Side-chain replacements in a minibinder against a bacterial monooxygenase

The target is an antibiotic biosynthesis monooxygenase from Bacillaceae.

Target sequence: MITVLFEYKFEKKFLEDFKSRLKKSADPKFNSEPSNIGMNFMQREDEQNYYINLFIKYRSIEEYEERTRFERSQVEWNETWFSNDITHELLSVTIWKDFSPMS

Starting binder sequence: MRFEFDLDASTEELEESLRRASAEAEALEHDPERAGDLEGVMLGQELQNGRGQLQREIERRAAQ

The predicted pose of the binder on its target:
Amino acid sequence: MITVLFEYKFEKKFLEDFKSRLKKSADPKFNSEPSNIGMNFMQREDEQNYYINLFIKYRSIEEYEERTRFERSQVEWNETWFSNDITHELLSVTIWKDFSPMS
Amino acid sequence: MRFEFDLDASTEELEESLRRASAEAEALEHDPERAGDLEGVMLGQELQNGRGQLQREIERRAAQ
Repeated sequence: MITVLFEYKFEKKFLEDFKSRLKKSADPKFNSEPSNIGMNFMQREDEQNYYINLFIKYRSIEEYEERTRFERSQVEWNETWFSNDITHELLSVTIWKDFSPMS
Repeated sequence: MRFEFDLDASTEELEESLRRASAEAEALEHDPERAGDLEGVMLGQELQNGRGQLQREIERRAAQ
């Protein structure tokens, strides 16, 4: 089991643009198997920016990579997240494994 | 507050979680102040994703 952490940053004036892109990416046409097994957002802000952490859990790295290939094979997905007109910044994508200090 | 669920739980627990997530998603949808807010948009996506996962697992078990 792994968690993929996506870190986003955007200026507050672009809040509506980011919300719109989130809503577009939730369209069922982007769903496939394998899918994630959990999704959580966290946010913080300063005077100028919003910072968004998106945590997505997968059963394995292979399922994450397969899901990612499906998403990026679609023009509409790429226009939503990777076009030249995005107003946010993807700061990092990192992969985390579960840690069980008691076992 | 974050919605949590366990895909390894009993079918009864999965069904209860699905009912609660669906009720919360419905309440959010009928509250335009929350639904338009960034926190509301993010919660809506968490709920939609969780409902999809719960429904798929329940259906998978029923097909066995």

All structures and binding outcomes described here are computational predictions, and none has been measured.

Following p.Arg56Asn, predicted binding to the target is essentially unaltered. Arg56, in the binder's third helix, forms a salt bridge with target Glu33. Asparagine still touches that loop residue and makes a hydrogen bond to it, which may compensate for the lost charge pair. The starting design remains the template, meaning the best design so far, on which each new variant is built.

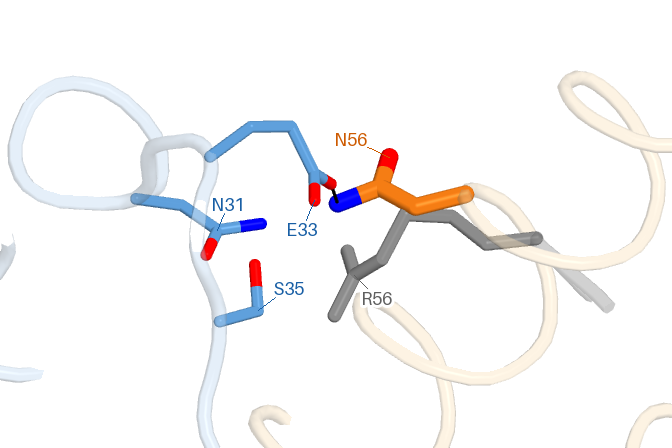
The p.Arg56Asn site beside target Asn31, Glu33 and Ser35, with the old side chain gray, the new one orange and target residues blue. These views use one predicted model apiece and draw its polar contacts as dashes; the description keeps to bonds found in a majority of the models.

There is reason to expect that p.Arg2Leu makes binding neither stronger nor weaker. Arg2, in the binder's N-terminal loop, rests against target Asn40, whereas leucine finds no lasting partner. Binder Gln45 also loses its hydrogen bond to the backbone of target Leu22. Both contacts appear dispensable, and the template is unchanged.

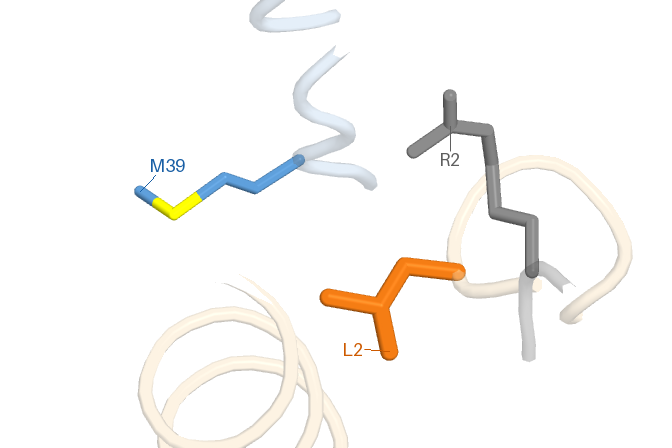
The p.Arg2Leu site near target Met39, with the old binder superimposed on the new pose.

For p.Glu46Asp, the prediction is a large reduction in binding. From the binder's third helix, Glu46 lies against target strand residues Asn40 and Phe41 and hydrogen-bonds to the Phe41 backbone. With aspartate, the binder cannot be placed reliably on the target. The charge is the same but the side chain is one methylene shorter, so reach is probably what matters. Glu46 stays.

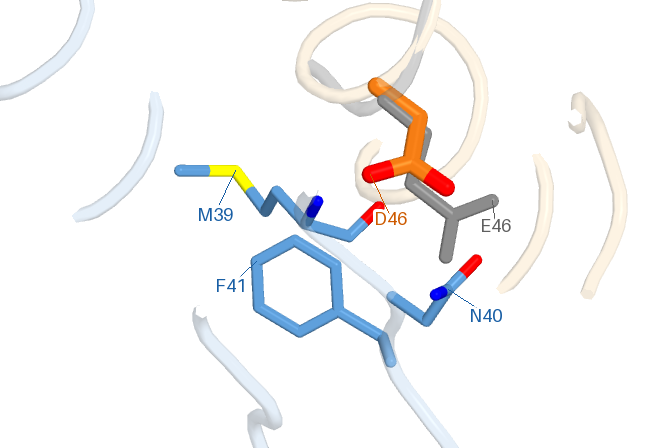
The p.Glu46Asp variant overlaid on the template's pose, with target Met39, Asn40 and Phe41.

In the p.Gln53Asn variant, binding is predicted to be stronger than in the template. Gln53, in the third helix, hydrogen-bonds to target Ser35. Asparagine keeps that bond and adds bonds to the side chain and backbone of target Asn36, suggesting that the shorter amide fits this loop better. Elsewhere, binder Met1 meets target Phe55 and binder Glu4 forms a salt bridge with target Lys57, while binder Leu7 leaves target Ile37. This variant becomes the template.

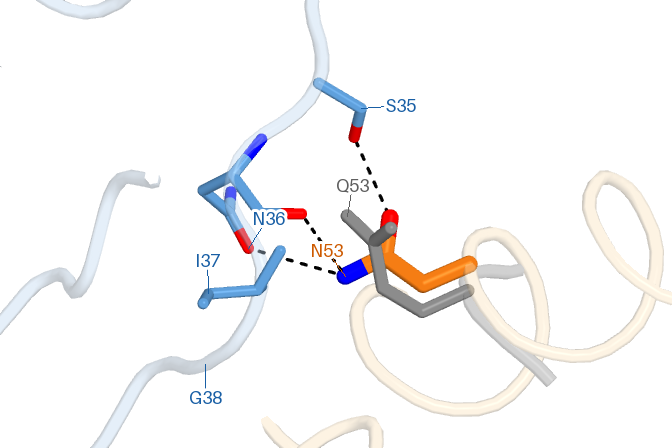
The p.Gln53Asn site with target Ser35, Asn36, Ile37 and Gly38.

The modeled complex suggests that p.Phe5Val tightens binding relative to the template. Phe5, in the binder's N-terminal loop, leans on target Ile37, and their backbones share a hydrogen bond. Valine keeps only the bond, while binder Met1 gains contact with target Ile56. A beta-branched residue may favor an extended backbone here, although the contacts alone do not clearly explain the gain. The replacement is carried forward.

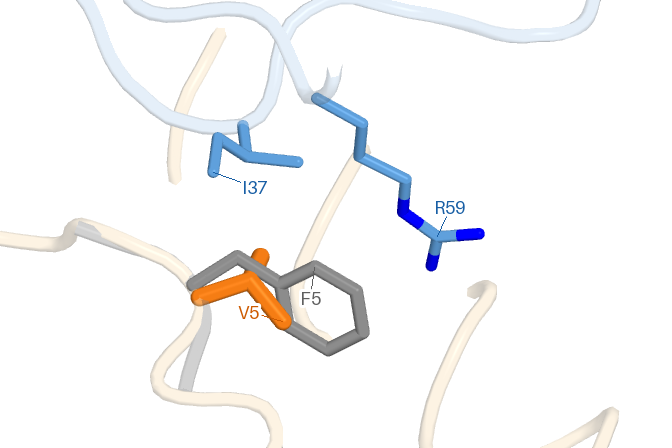
The p.Phe5Val site with target Ile37 and Arg59.

The p.Val41Arg replacement reduces predicted affinity for the target. Val41, in the binder's third helix, sits against Lys19, Leu22 and Lys23 of a target helix. Arginine retains the latter two contacts but loses Lys19. A compact nonpolar group probably suits the hydrocarbon stems of these lysines better than a long side chain sharing their positive charge. The template keeps Val41.

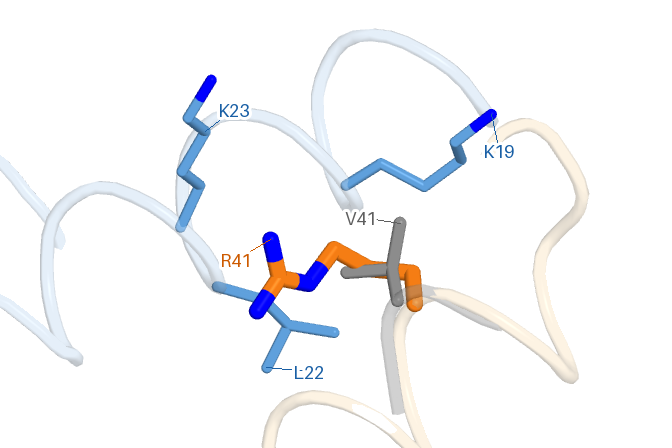
The p.Val41Arg site with target Lys19, Leu22 and Lys23.

Following p.Leu7Glu, computed binding is about the same. Leu7, in the binder's N-terminal loop, only grazes the target's Met1 and Arg59, whereas glutamate forms a salt bridge with Arg59. Such a pair may do little more than repay the cost of drawing both charges away from water. The replacement is not adopted.

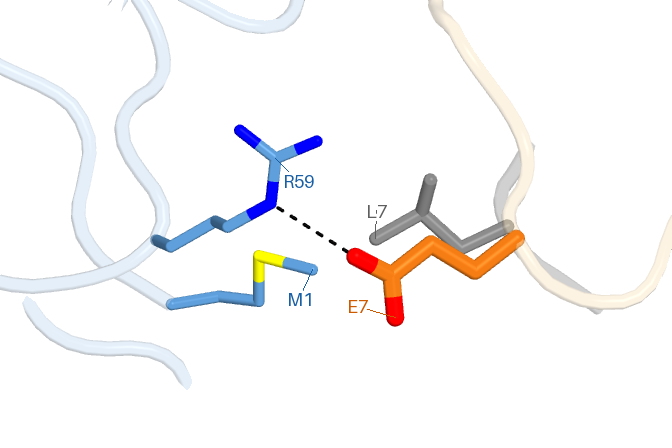
The p.Leu7Glu site with target Met1 and Arg59.

There is reason to expect that p.Gln45Val makes binding stronger. Gln45, in the third helix, touches target Ala26 and hydrogen-bonds to the backbone of target Leu22. Valine instead nestles against target Leu22 and Phe41, a hydrophobic surface that plausibly prefers a nonpolar partner to an amide. Farther along the binder helix, the Gln48 backbone and Arg56 gain hydrogen bonds to target Asn31, which may also contribute. Val45 joins Val5 and Asn53 in the template.

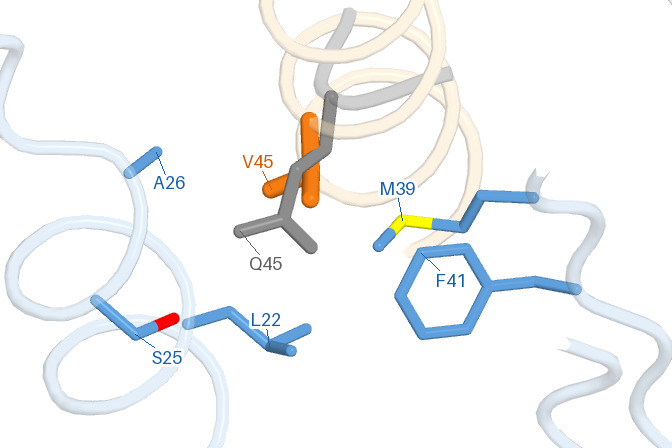
The p.Gln45Val site with target Leu22, Ser25, Ala26, Met39 and Phe41.

For p.Glu39Asp, the prediction is no appreciable effect on binding. Glu39, early in the binder's third helix, scarcely meets target Gln43, while aspartate makes a hydrogen bond to it. The new bond may simply replace one with water, and the template stays as it is.

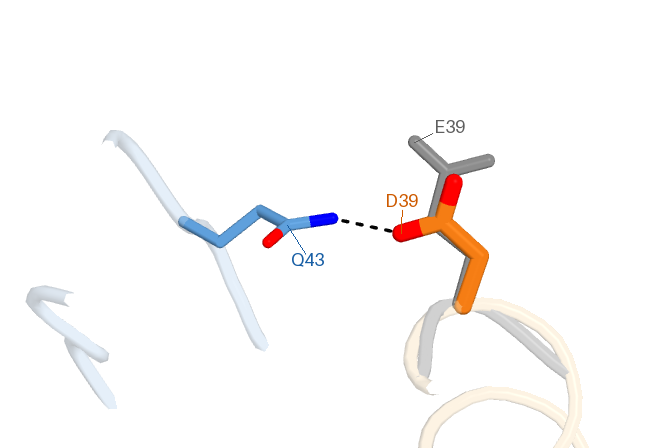
The p.Glu39Asp site with target Gln43.

In the p.Arg56Gln variant, modeled binding is weaker than in the template. Binder Arg56 now hydrogen-bonds to both the side chain and backbone of target Asn31 and lies along Ser32 and Glu33. Glutamine keeps only the Glu33 contact. The bond from binder Gln48 to target Asn31 also disappears, although binder Val45 gains contact with target Ala26. Arginine lacked the Asn31 bonds in the starting design, which may explain why an amide was tolerated there. Arg56 is retained.

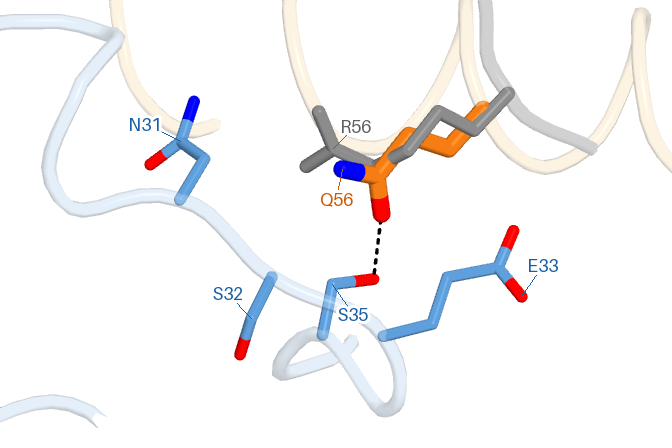
The p.Arg56Gln site with target Asn31, Ser32, Glu33 and Ser35.

The modeled complex suggests that p.Leu7Pro leaves binding much as it is in the template. Binder Leu7 here rests on target Arg59, and proline contacts the target's Met1 instead. Binder Glu4 also loses its close packing with target Lys57. Since leucine, glutamate and proline fare alike, this loop position seems undemanding. Leu7 stays.

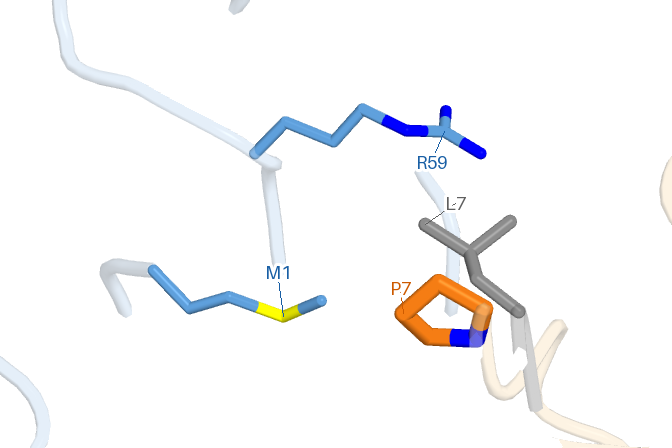
The p.Leu7Pro site with target Met1 and Arg59.

The p.Met1Trp replacement lowers predicted affinity. The binder's Met1 lies across target strand residues Gly38, Met39, Phe55, Ile56 and Lys57. Tryptophan touches all of these and adds target Thr3 and Asn40, so lost contacts cannot explain the result. Flexible methionine may conform to this surface better than a bulky, rigid indole ring. The template keeps methionine.

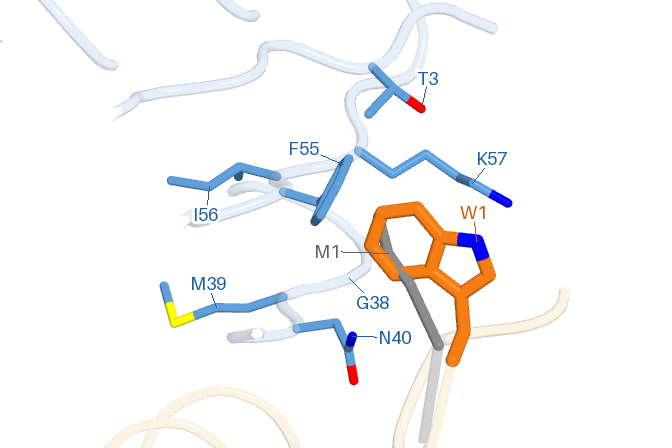
The p.Met1Trp site with target Thr3, Gly38 to Asn40, and Phe55 to Lys57.

Following p.Asn53Arg, binding is expected to be largely unaltered. Arginine keeps the hydrogen bond to the backbone of target Asn36 but exchanges the side-chain bonds to Ser35 and Asn36 for a salt bridge with target Glu33, while approaching the like charge of target Arg59. Binder Arg2, Leu7 and Val45 gain contacts with target Asn40, Ile37 and Ala26, respectively. Meanwhile, binder Gln48 and Arg56 each give up hydrogen bonding to target Asn31, Arg56 only in part, and Arg56 leaves target Ser32. Gains and losses apparently balance, and Asn53 remains.

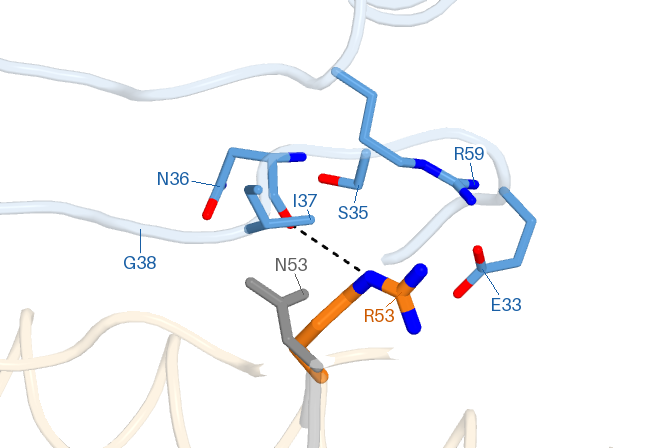
The p.Asn53Arg site with target Glu33, Ser35 to Gly38, and Arg59.

There is reason to expect that p.Gly52Val makes binding weaker. Gly52, in the binder's third helix, only brushes target Asn31. Valine presses against that residue, and the bond from the binder's Gln48 backbone to Asn31 is lost, while binder Val45 picks up target Ala26. The same bond vanishes without a net penalty in p.Asn53Arg, so crowding of the target loop may be the fuller explanation. Gly52 is kept.

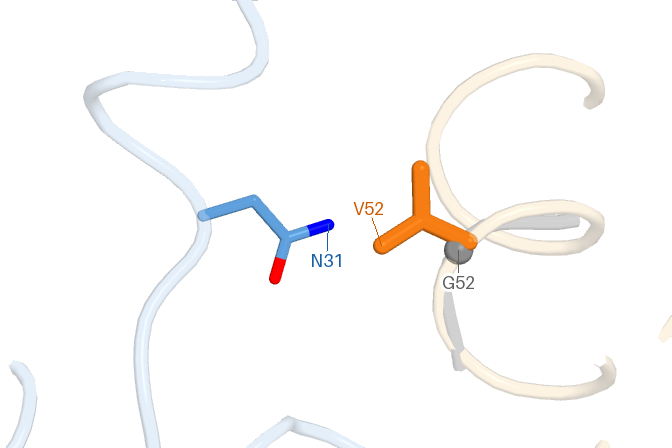
The p.Gly52Val site with target Asn31.

For p.Glu4Tyr, the prediction is little change in binding. Binder Glu4 forms a salt bridge with target Lys57, whereas tyrosine makes only glancing contact with target Ile37 and Gly38. Binder Leu7 gains contact with the target's Met1. The salt bridge appears nonessential, but tyrosine offers no advantage and is not adopted.

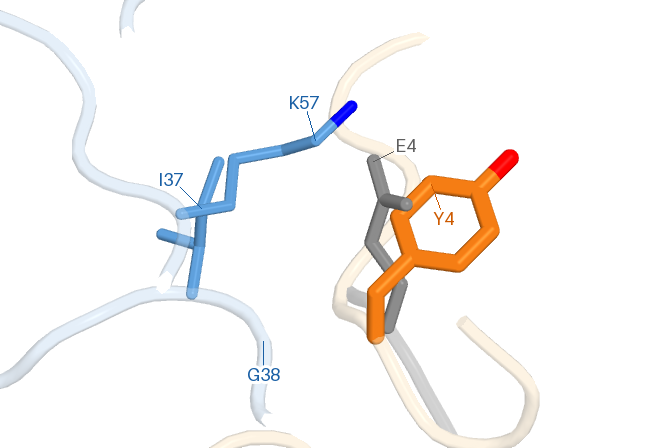
The p.Glu4Tyr site with target Ile37, Gly38 and Lys57.

In the p.Arg56Val variant, predicted binding is far weaker than in the template. Binder Arg56 spans target Asn31, Ser32 and Glu33, but valine yields no dependable bound arrangement from which to read contacts. Unlike arginine, asparagine and glutamine, it has no side-chain group for hydrogen bonding, and its beta branch is unfavorable in a helix. Either feature could account for the large loss, and the template is unchanged.

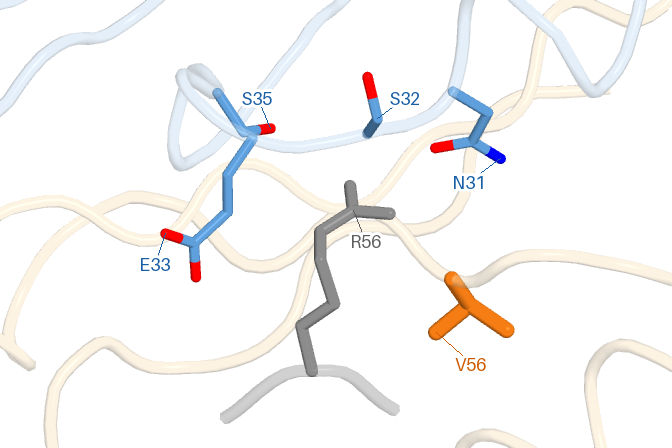
The p.Arg56Val variant overlaid on the template's pose, with target Asn31, Ser32, Glu33 and Ser35.

The best design overall combines p.Phe5Val, p.Gln45Val and p.Gln53Asn. It is predicted to bind far better than the starting design, and its interface is modeled with confidence.

Final binder sequence: MRFEVDLDASTEELEESLRRASAEAEALEHDPERAGDLEGVMLGVELQNGRGNLQREIERRAAQ

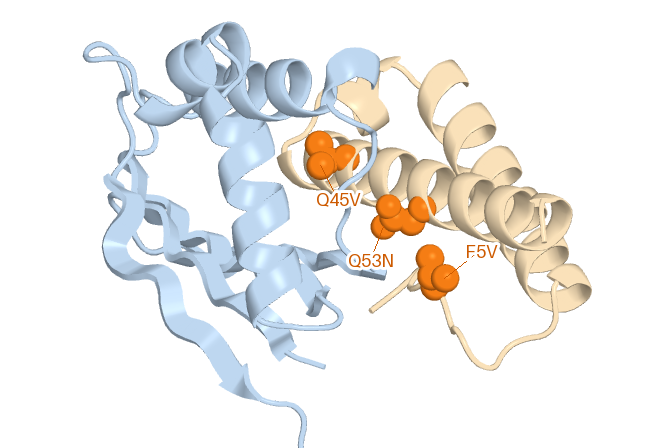
The whole final complex, with the target pale blue, the binder pale orange and the side chains that differ from the start as orange spheres.

Against this target, the predictions favor a binder helix with a nonpolar stretch followed by a polar one. Compact valines at binder positions 41 and 45 suit the surface around target Leu22, where arginine and glutamine, respectively, do less well. Binder Leu38 and Met42 extend this patch toward target Tyr50 and Ile52, although no variant tests them. Binder position 46 calls for glutamate, which reaches the backbone of target Phe41, and even aspartate should be avoided.

Opposite the target loop from Asn31 to Asn36, the predictions favor hydrogen bonding. Binder position 53 accepts asparagine or arginine, both of which engage the Asn36 backbone, and the untested binder Asn49 bonds to the same residue. Position 52 does better as glycine than as valine. Position 56 favors arginine once it engages Asn31, with glutamine poorer and valine much poorer.

In the binder's N-terminal loop, the predictions prefer methionine to tryptophan at position 1, and valine to phenylalanine at position 5, whose backbone pairs with target Ile37. Binder positions 2, 4 and 7, like helix position 39, tolerate the replacements tried, and an added salt bridge or hydrogen bond among them brings no clear gain in predicted binding.